Q: The target is a bacterial CSD domain-containing protein, with this sequence: MARGRVKRFDEKKGYGFIEWEGGGPDVFVHYSDIVGEGYRSLSPGDEVEFDLAEGEKGPKALNVRKINSEE

The starting antibody Fv, with heavy chain (HC) and light chain (LC) each numbered sequentially, is: VH: QVQLQESGPGLVKPSQTLSLTCSFSGFPLNVLYVQVGWIRQPSGKGLEWLAYISHDDKTGYNPSLKSRLTISKDTSKNQVSLKITSVTAADTAVYFCAREDQFVFDYWGQGTLVTVSS VL: DIQMTQSTSSLSASVGDRVTITCRASQRIQGELAWYQQKPGKAVKLLIYYASRLESGVPSRFSGSGSGTDYTLTISSLQQEDFATYFCQQSYTDPLTFGQGTKLEIK

The two are predicted to dock like this:
Amino acid sequence: MARGRVKRFDEKKGYGFIEWEGGGPDVFVHYSDIVGEGYRSLSPGDEVEFDLAEGEKGPKALNVRKINSEE
Amino acid sequence: QVQLQESGPGLVKPSQTLSLTCSFSGFPLNVLYVQVGWIRQPSGKGLEWLAYISHDDKTGYNPSLKSRLTISKDTSKNQVSLKITSVTAADTAVYFCAREDQFVFDYWGQGTLVTVSS
Amino acid sequence: DIQMTQSTSSLSASVGDRVTITCRASQRIQGELAWYQQKPGKAVKLLIYYASRLESGVPSRFSGSGSGTDYTLTISSLQQEDFATYFCQQSYTDPLTFGQGTKLEIK
Repeated sequence: MARGRVKRFDEKKGYGFIEWEGGGPDVFVHYSDIVGEGYRSLSPGDEVEFDLAEGEKGPKALNVRKINSEE
Repeated sequence: QVQLQESGPGLVKPSQTLSLTCSFSGFPLNVLYVQVGWIRQPSGKGLEWLAYISHDDKTGYNPSLKSRLTISKDTSKNQVSLKITSVTAADTAVYFCAREDQFVFDYWGQGTLVTVSS
Repeated sequence: DIQMTQSTSSLSASVGDRVTITCRASQRIQGELAWYQQKPGKAVKLLIYYASRLESGVPSRFSGSGSGTDYTLTISSLQQEDFATYFCQQSYTDPLTFGQGTKLEIK
């Protein structure tokens, strides 16, 4: 389980990037890989945890969950 | 294999509506983060992004042409269409359709020339 | 709108040369930059995405670098087939915008 902070998320296209705490390239995230019900979206600065995977255009995030921001 | 092919009228008279069709294969339009977009290039000039349409019918347009552009899709035919109203000589260009995947245009058609001339 | 500037419109070089093409954004684009190759009568070809990632099937002599507002495409040893026009493109914000192009010509 990797951790990072949301860099940006384009709500029209439904995807964005996460800055990974491990210090690699930015990690792609699509709304369909955000865990939960209802509106699946992220905001810049959100702390998240996720499974790091390799996609066709580099690293991507699966099973993305927002971490409690009060930690 | 991802492929895109543009088709258009070749010649259009000023003030008419230009209609373009992009036929594509090798990727599903109804899944994920893939969009189809249109880019044009006037002779000897740079590339100008025009519009995109997403799998869920969200659209975006270049603000400088927004009032004249309409993008649409026909998923049953794997086609995306662009209309440009009230054309002038400034709309003479090679028109490309391209697949946008994760913010990049990774596959392009070969382009179709449209000339606006009386 | 983000303006993309390629300050050199034409560059002459010989086969075997190391060539660098530059691109500057009018504001920071956080590495969301792609490089494309265009030859007359052919489909435009993606070379580099996310500033430095090599697209599959592109020869390793092509590389990209840069951050913030300043980006470069490098061809380490120019081949005959590399004479073409090269465009940068930002994808940080709409409208997507392209540099005006740099035409690489044989010396």

A: All structures and binding changes discussed here are computed predictions, not experimental observations.

Q: The first step is LC S91Q. The serine has a backbone hydrogen bond with target R8. What does glutamine do?

A: It ranks about the same, so the starting design remains the baseline. Glutamine only grazes R8, while HC F103 gains a backbone hydrogen bond with target Y15 and LC E32 a salt bridge with target K7. The loss and gains may cancel.

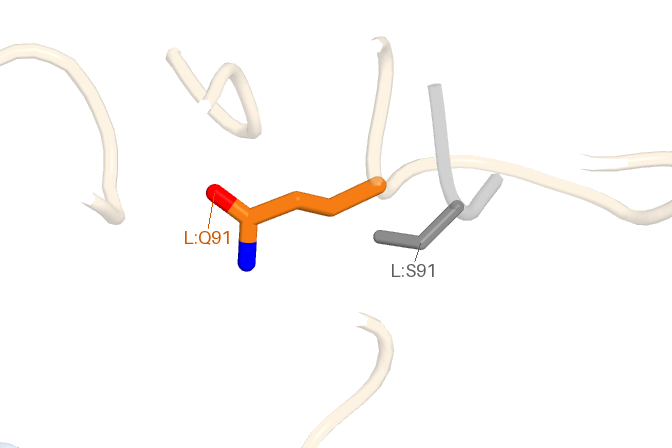
LC S91Q, with the old side chain gray and the new one orange; target residues, blue in other close-ups, are too distant to appear. The close-ups each come from a single predicted structure, whose polar contacts are dashed; the text counts only contacts that most of the models share.

Q: LC Q30 rests against target K7 and shares a backbone hydrogen bond with it. What about LC Q30R?

A: That ranks higher and becomes the baseline. Arginine keeps those contacts and adds a salt bridge to target E19, while LC E32 gains one to K7. The new pairings probably outweigh placing a positive charge near K7.

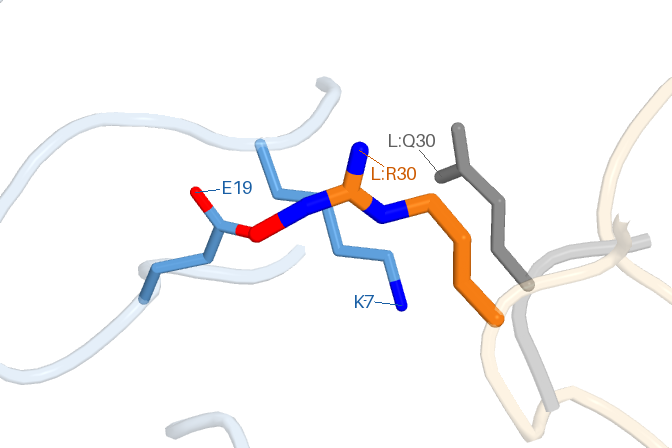
LC Q30R with target K7 and E19.

Q: HC K58 lies against target K12. How does HC K58E fare?

A: It ranks higher and is carried forward. Glutamate still touches K12, and LC E32 now leans on target K7. No salt bridge to K12 appears, so the likely benefit is removing a positive charge beside that lysine.

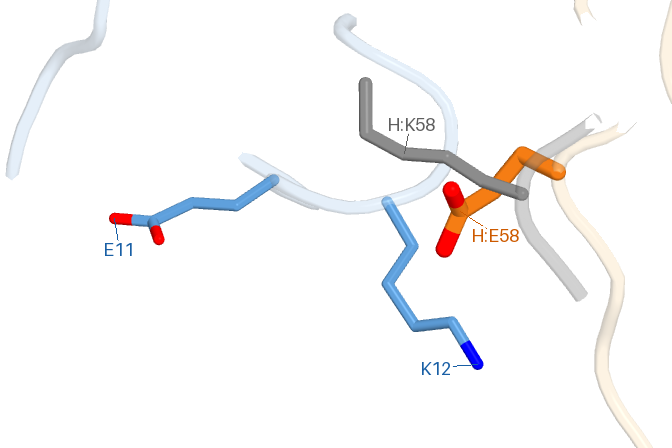
HC K58E with target E11 and K12.

Q: Next door, HC T59 has a backbone hydrogen bond with target K12. What happens with HC T59A?

A: The ranking is essentially unchanged, and threonine stays. Alanine hardly reaches K12, while HC Q35 settles against target Y15. The threonine side chain seems to contribute little.

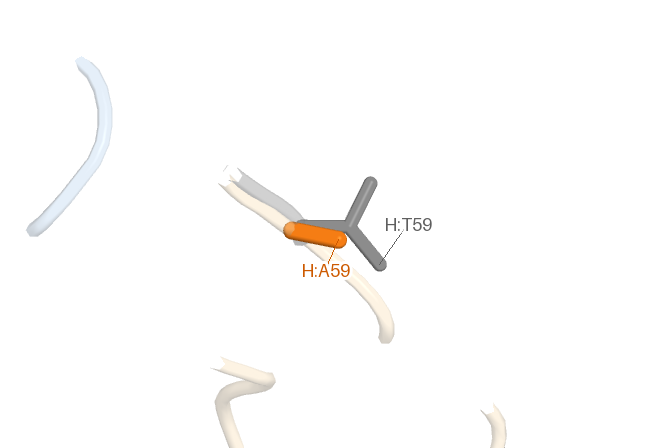
HC T59A, with no target residue near enough to draw.

Q: HC D106 forms a salt bridge with target K57. What comes of HC D106R?

A: The variant ranks far lower and is dropped. It cannot be placed reliably on the target, so its contacts are unknown. Reversing the charge plausibly turns attraction to K57 into repulsion, and the extra bulk may also hurt.

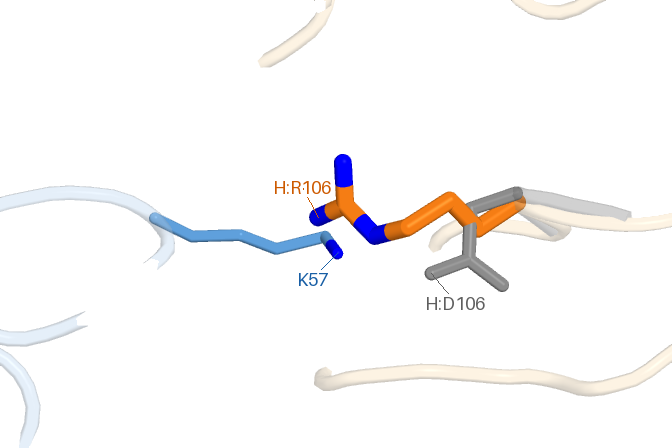
HC D106R laid onto the baseline's pose, with target K57.

Q: LC D94 sits near target D10, another negative charge. How does LC D94E compare?

A: It ranks higher, giving a new baseline. Glutamate is still close to D10. Elsewhere, HC D106 now nestles against target K57, and LC Y92 loses its backbone hydrogen bond with target R8. These contacts do not clearly explain the gain.

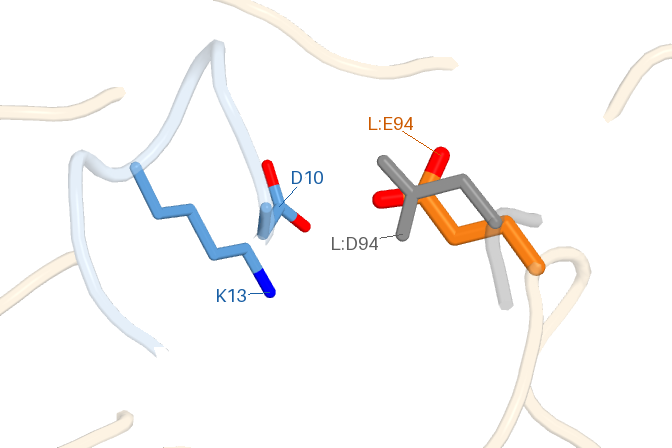
LC D94E with target D10 and K13.

Q: The next step is HC D106Y + LC R30S. The aspartate touches target K57 and pairs with its charge. The arginine contacts target K7, including through a backbone hydrogen bond, and bridges to target E19. What is the result?

A: Together they rank far lower, and the baseline holds. No dependable arrangement of the complex emerges. Both replacements remove a salt-bridging charge, a likely cause, though their shares cannot be separated.

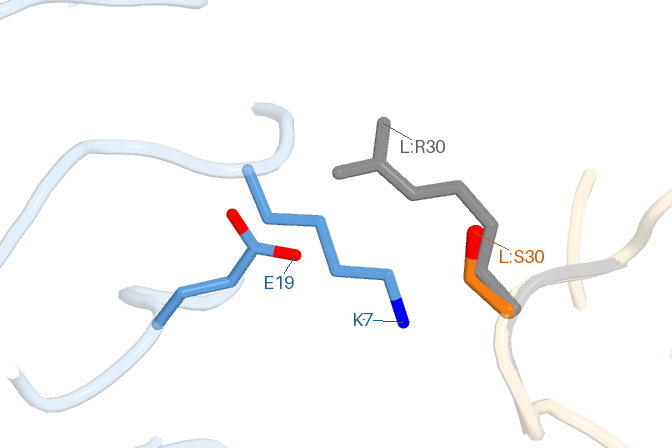
LC R30S from the paired variant, laid onto the baseline's pose with target K7 and E19.

Q: LC Y50 sits against target F17. What does LC Y50I give?

A: A far lower ranking, so tyrosine stays. Isoleucine scarcely meets F17, and other contacts shift. HC D101 loses its salt bridge to target K57, and HC F103 its contact with target G16. New salt bridges, from LC E55 to K57 and LC E94 to target K13, do not compensate. The aromatic ring probably supplies reach and a flat surface that isoleucine lacks.

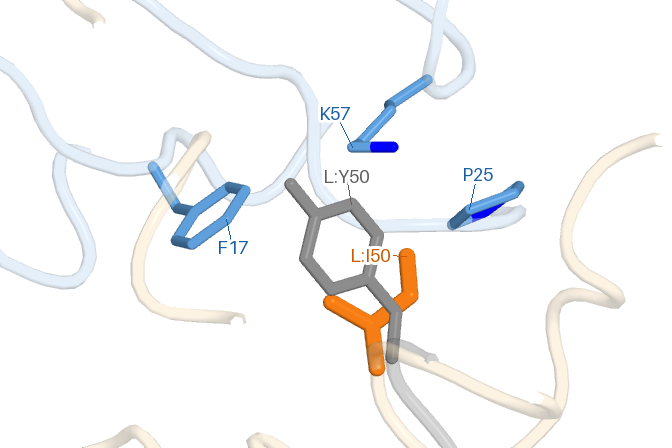
LC Y50I with target F17, P25 and K57.

Q: HC Y33 touches target F28 and H30, while HC S54 has no steady target contact. What about HC Y33S + HC S54T?

A: This pair ranks higher, and both enter the baseline. Serine 33 lies against target Y15 and shares a backbone hydrogen bond with it, while threonine 54 just brushes target K12 and K13. A smaller residue at 33 may let the loop settle by Y15, but neither replacement can be credited alone.

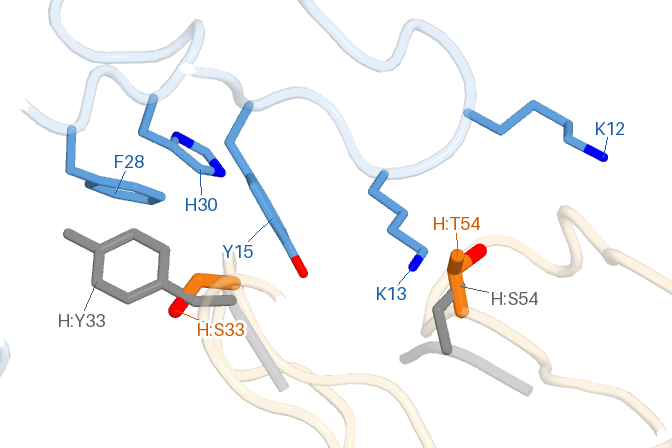
HC Y33S + HC S54T with target K12, K13, Y15, F28 and H30.

Q: HC D101 has a salt bridge to target K57. HC F103 sits among target R8, D10, K13, Y15, G16 and F17, with a backbone hydrogen bond to Y15. How does HC D101K + HC F103Y do?

A: It ranks far lower, and neither is kept. The modelled placement is too uncertain to give contacts. Lysine may repel K57, and tyrosine's hydroxyl may fit poorly in the enclosed site; either or both could be responsible.

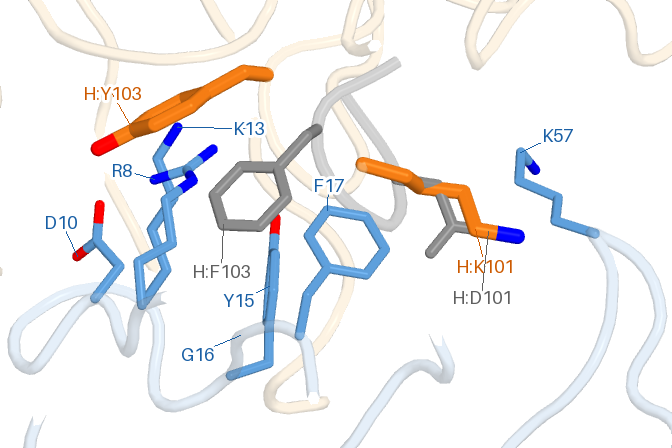
HC D101K + HC F103Y laid onto the baseline's pose, with target R8, D10, K13, Y15, G16, F17 and K57.

Q: HC Q35 touches target K13 and Y15 and hydrogen-bonds to Y15. Where does HC Q35Y land?

A: Lower than the baseline, so glutamine remains. Tyrosine touches the same residues but bonds to the K13 backbone instead, and HC F103 loses its backbone hydrogen bond with Y15. Disturbing the bonding around Y15 is the likely cost.

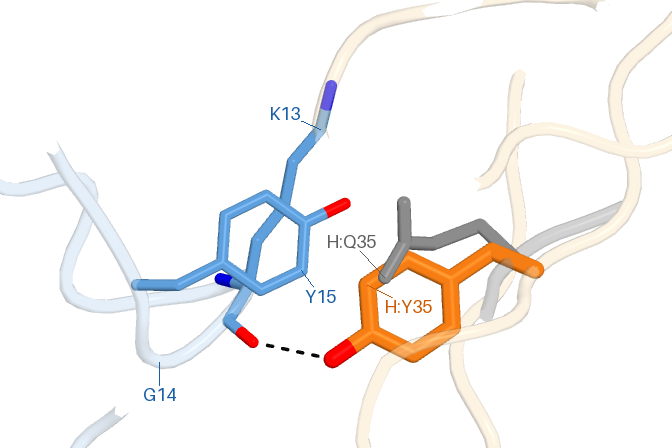
HC Q35Y with target K13, G14 and Y15.

Q: HC T54 only skims target K12 and K13. What follows from HC T54D?

A: The design ranks lower, and threonine is retained. Aspartate makes only glancing contact with K12 and no salt bridge, while HC E58 loses its contact with that lysine. Another acid may unsettle the loop without gaining a partner.

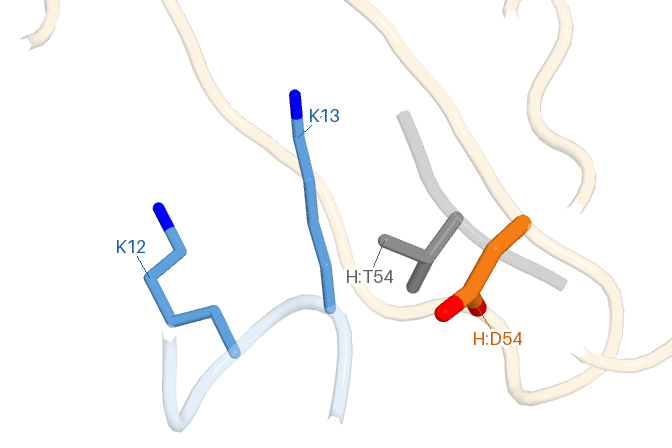
HC T54D with target K12 and K13.

Q: HC S33 lies against target Y15, with a backbone hydrogen bond. What does HC S33T change?

A: The two rank about level, so serine stays. Threonine preserves the Y15 interactions and also reaches target F28 and H30, suggesting that touching those rings from here adds little.

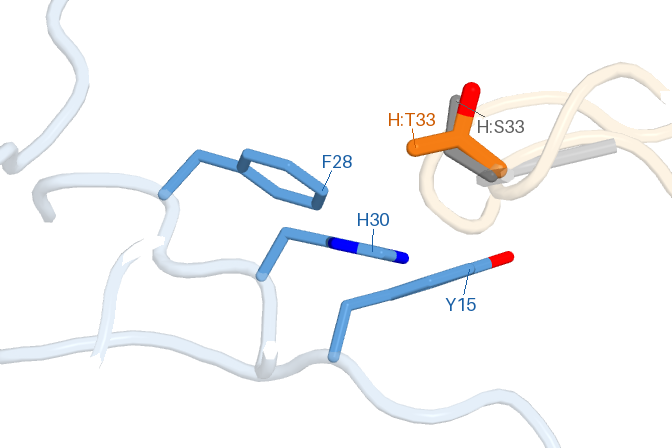
HC S33T with target Y15, F28 and H30.

Q: HC E58 contacts target K12. And with HC E58W?

A: The ranking hardly moves, and the baseline keeps glutamate. Tryptophan also rests against K12. Since a neutral ring does as well as an acid, the earlier gain here probably comes from losing the binder's lysine.

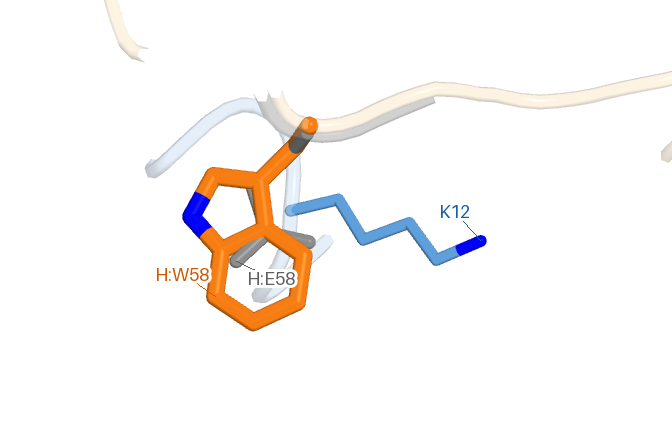
HC E58W with target K12.

Q: HC T59 still has its backbone hydrogen bond with target K12. How does HC T59A fare on the present baseline?

A: Again it ranks about the same and is not adopted. This time alanine keeps the bond, which fits an interaction that needs no threonine side chain.

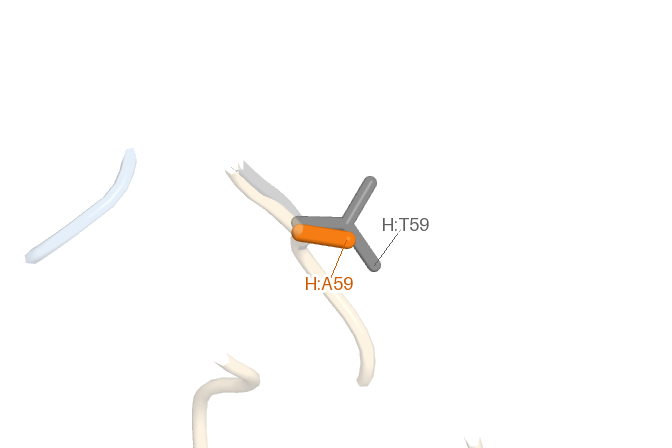
HC T59A, with no target residue within drawing distance.

Q: Which design ranks highest overall?

A: The one carrying HC Y33S + HC S54T + HC K58E + LC Q30R + LC D94E. It ranks far higher than the start in predicted binding, and its interface is modelled with confidence. Its sequence is: VH: QVQLQESGPGLVKPSQTLSLTCSFSGFPLNVLSVQVGWIRQPSGKGLEWLAYITHDDETGYNPSLKSRLTISKDTSKNQVSLKITSVTAADTAVYFCAREDQFVFDYWGQGTLVTVSS VL: DIQMTQSTSSLSASVGDRVTITCRASQRIRGELAWYQQKPGKAVKLLIYYASRLESGVPSRFSGSGSGTDYTLTISSLQQEDFATYFCQQSYTEPLTFGQGTKLEIK

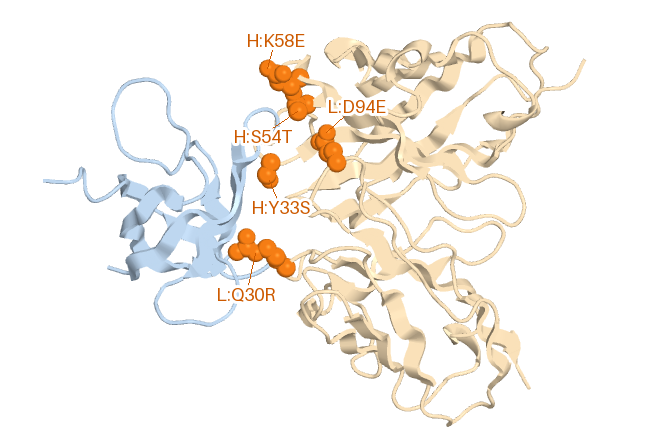
The whole final complex, target pale blue and binder pale orange, with side chains that differ from the start as orange spheres.

Q: What does this target want from a binder?

A: The predictions favor aromatic rings against its exposed strands, with HC F103 beside target Y15 and F17, and LC Y50 on F17. They also favor hydrogen bonding around Y15, with glutamine at HC 35 and a small residue, serine or threonine, at HC 33.

Around that center, they favor matched charges: acids at HC 101 and 106 for target K57, HC E100 for target K13, LC E32 for target K7 and R8, and arginine at LC 30 for target E19. Support for HC E100 and LC E32 comes from contacts alone, and HC D101 and F103 are only changed together. Glutamate is preferred to aspartate at LC 94 for unclear reasons, while HC 59 and LC 91 tolerate the replacements tried.

The predictions disfavor lysine at HC 58, arginine at HC 106, isoleucine at LC 50 and tyrosine at HC 35. They also disfavor aspartate at HC 54, so a nearby target lysine is not reason enough to add an acid.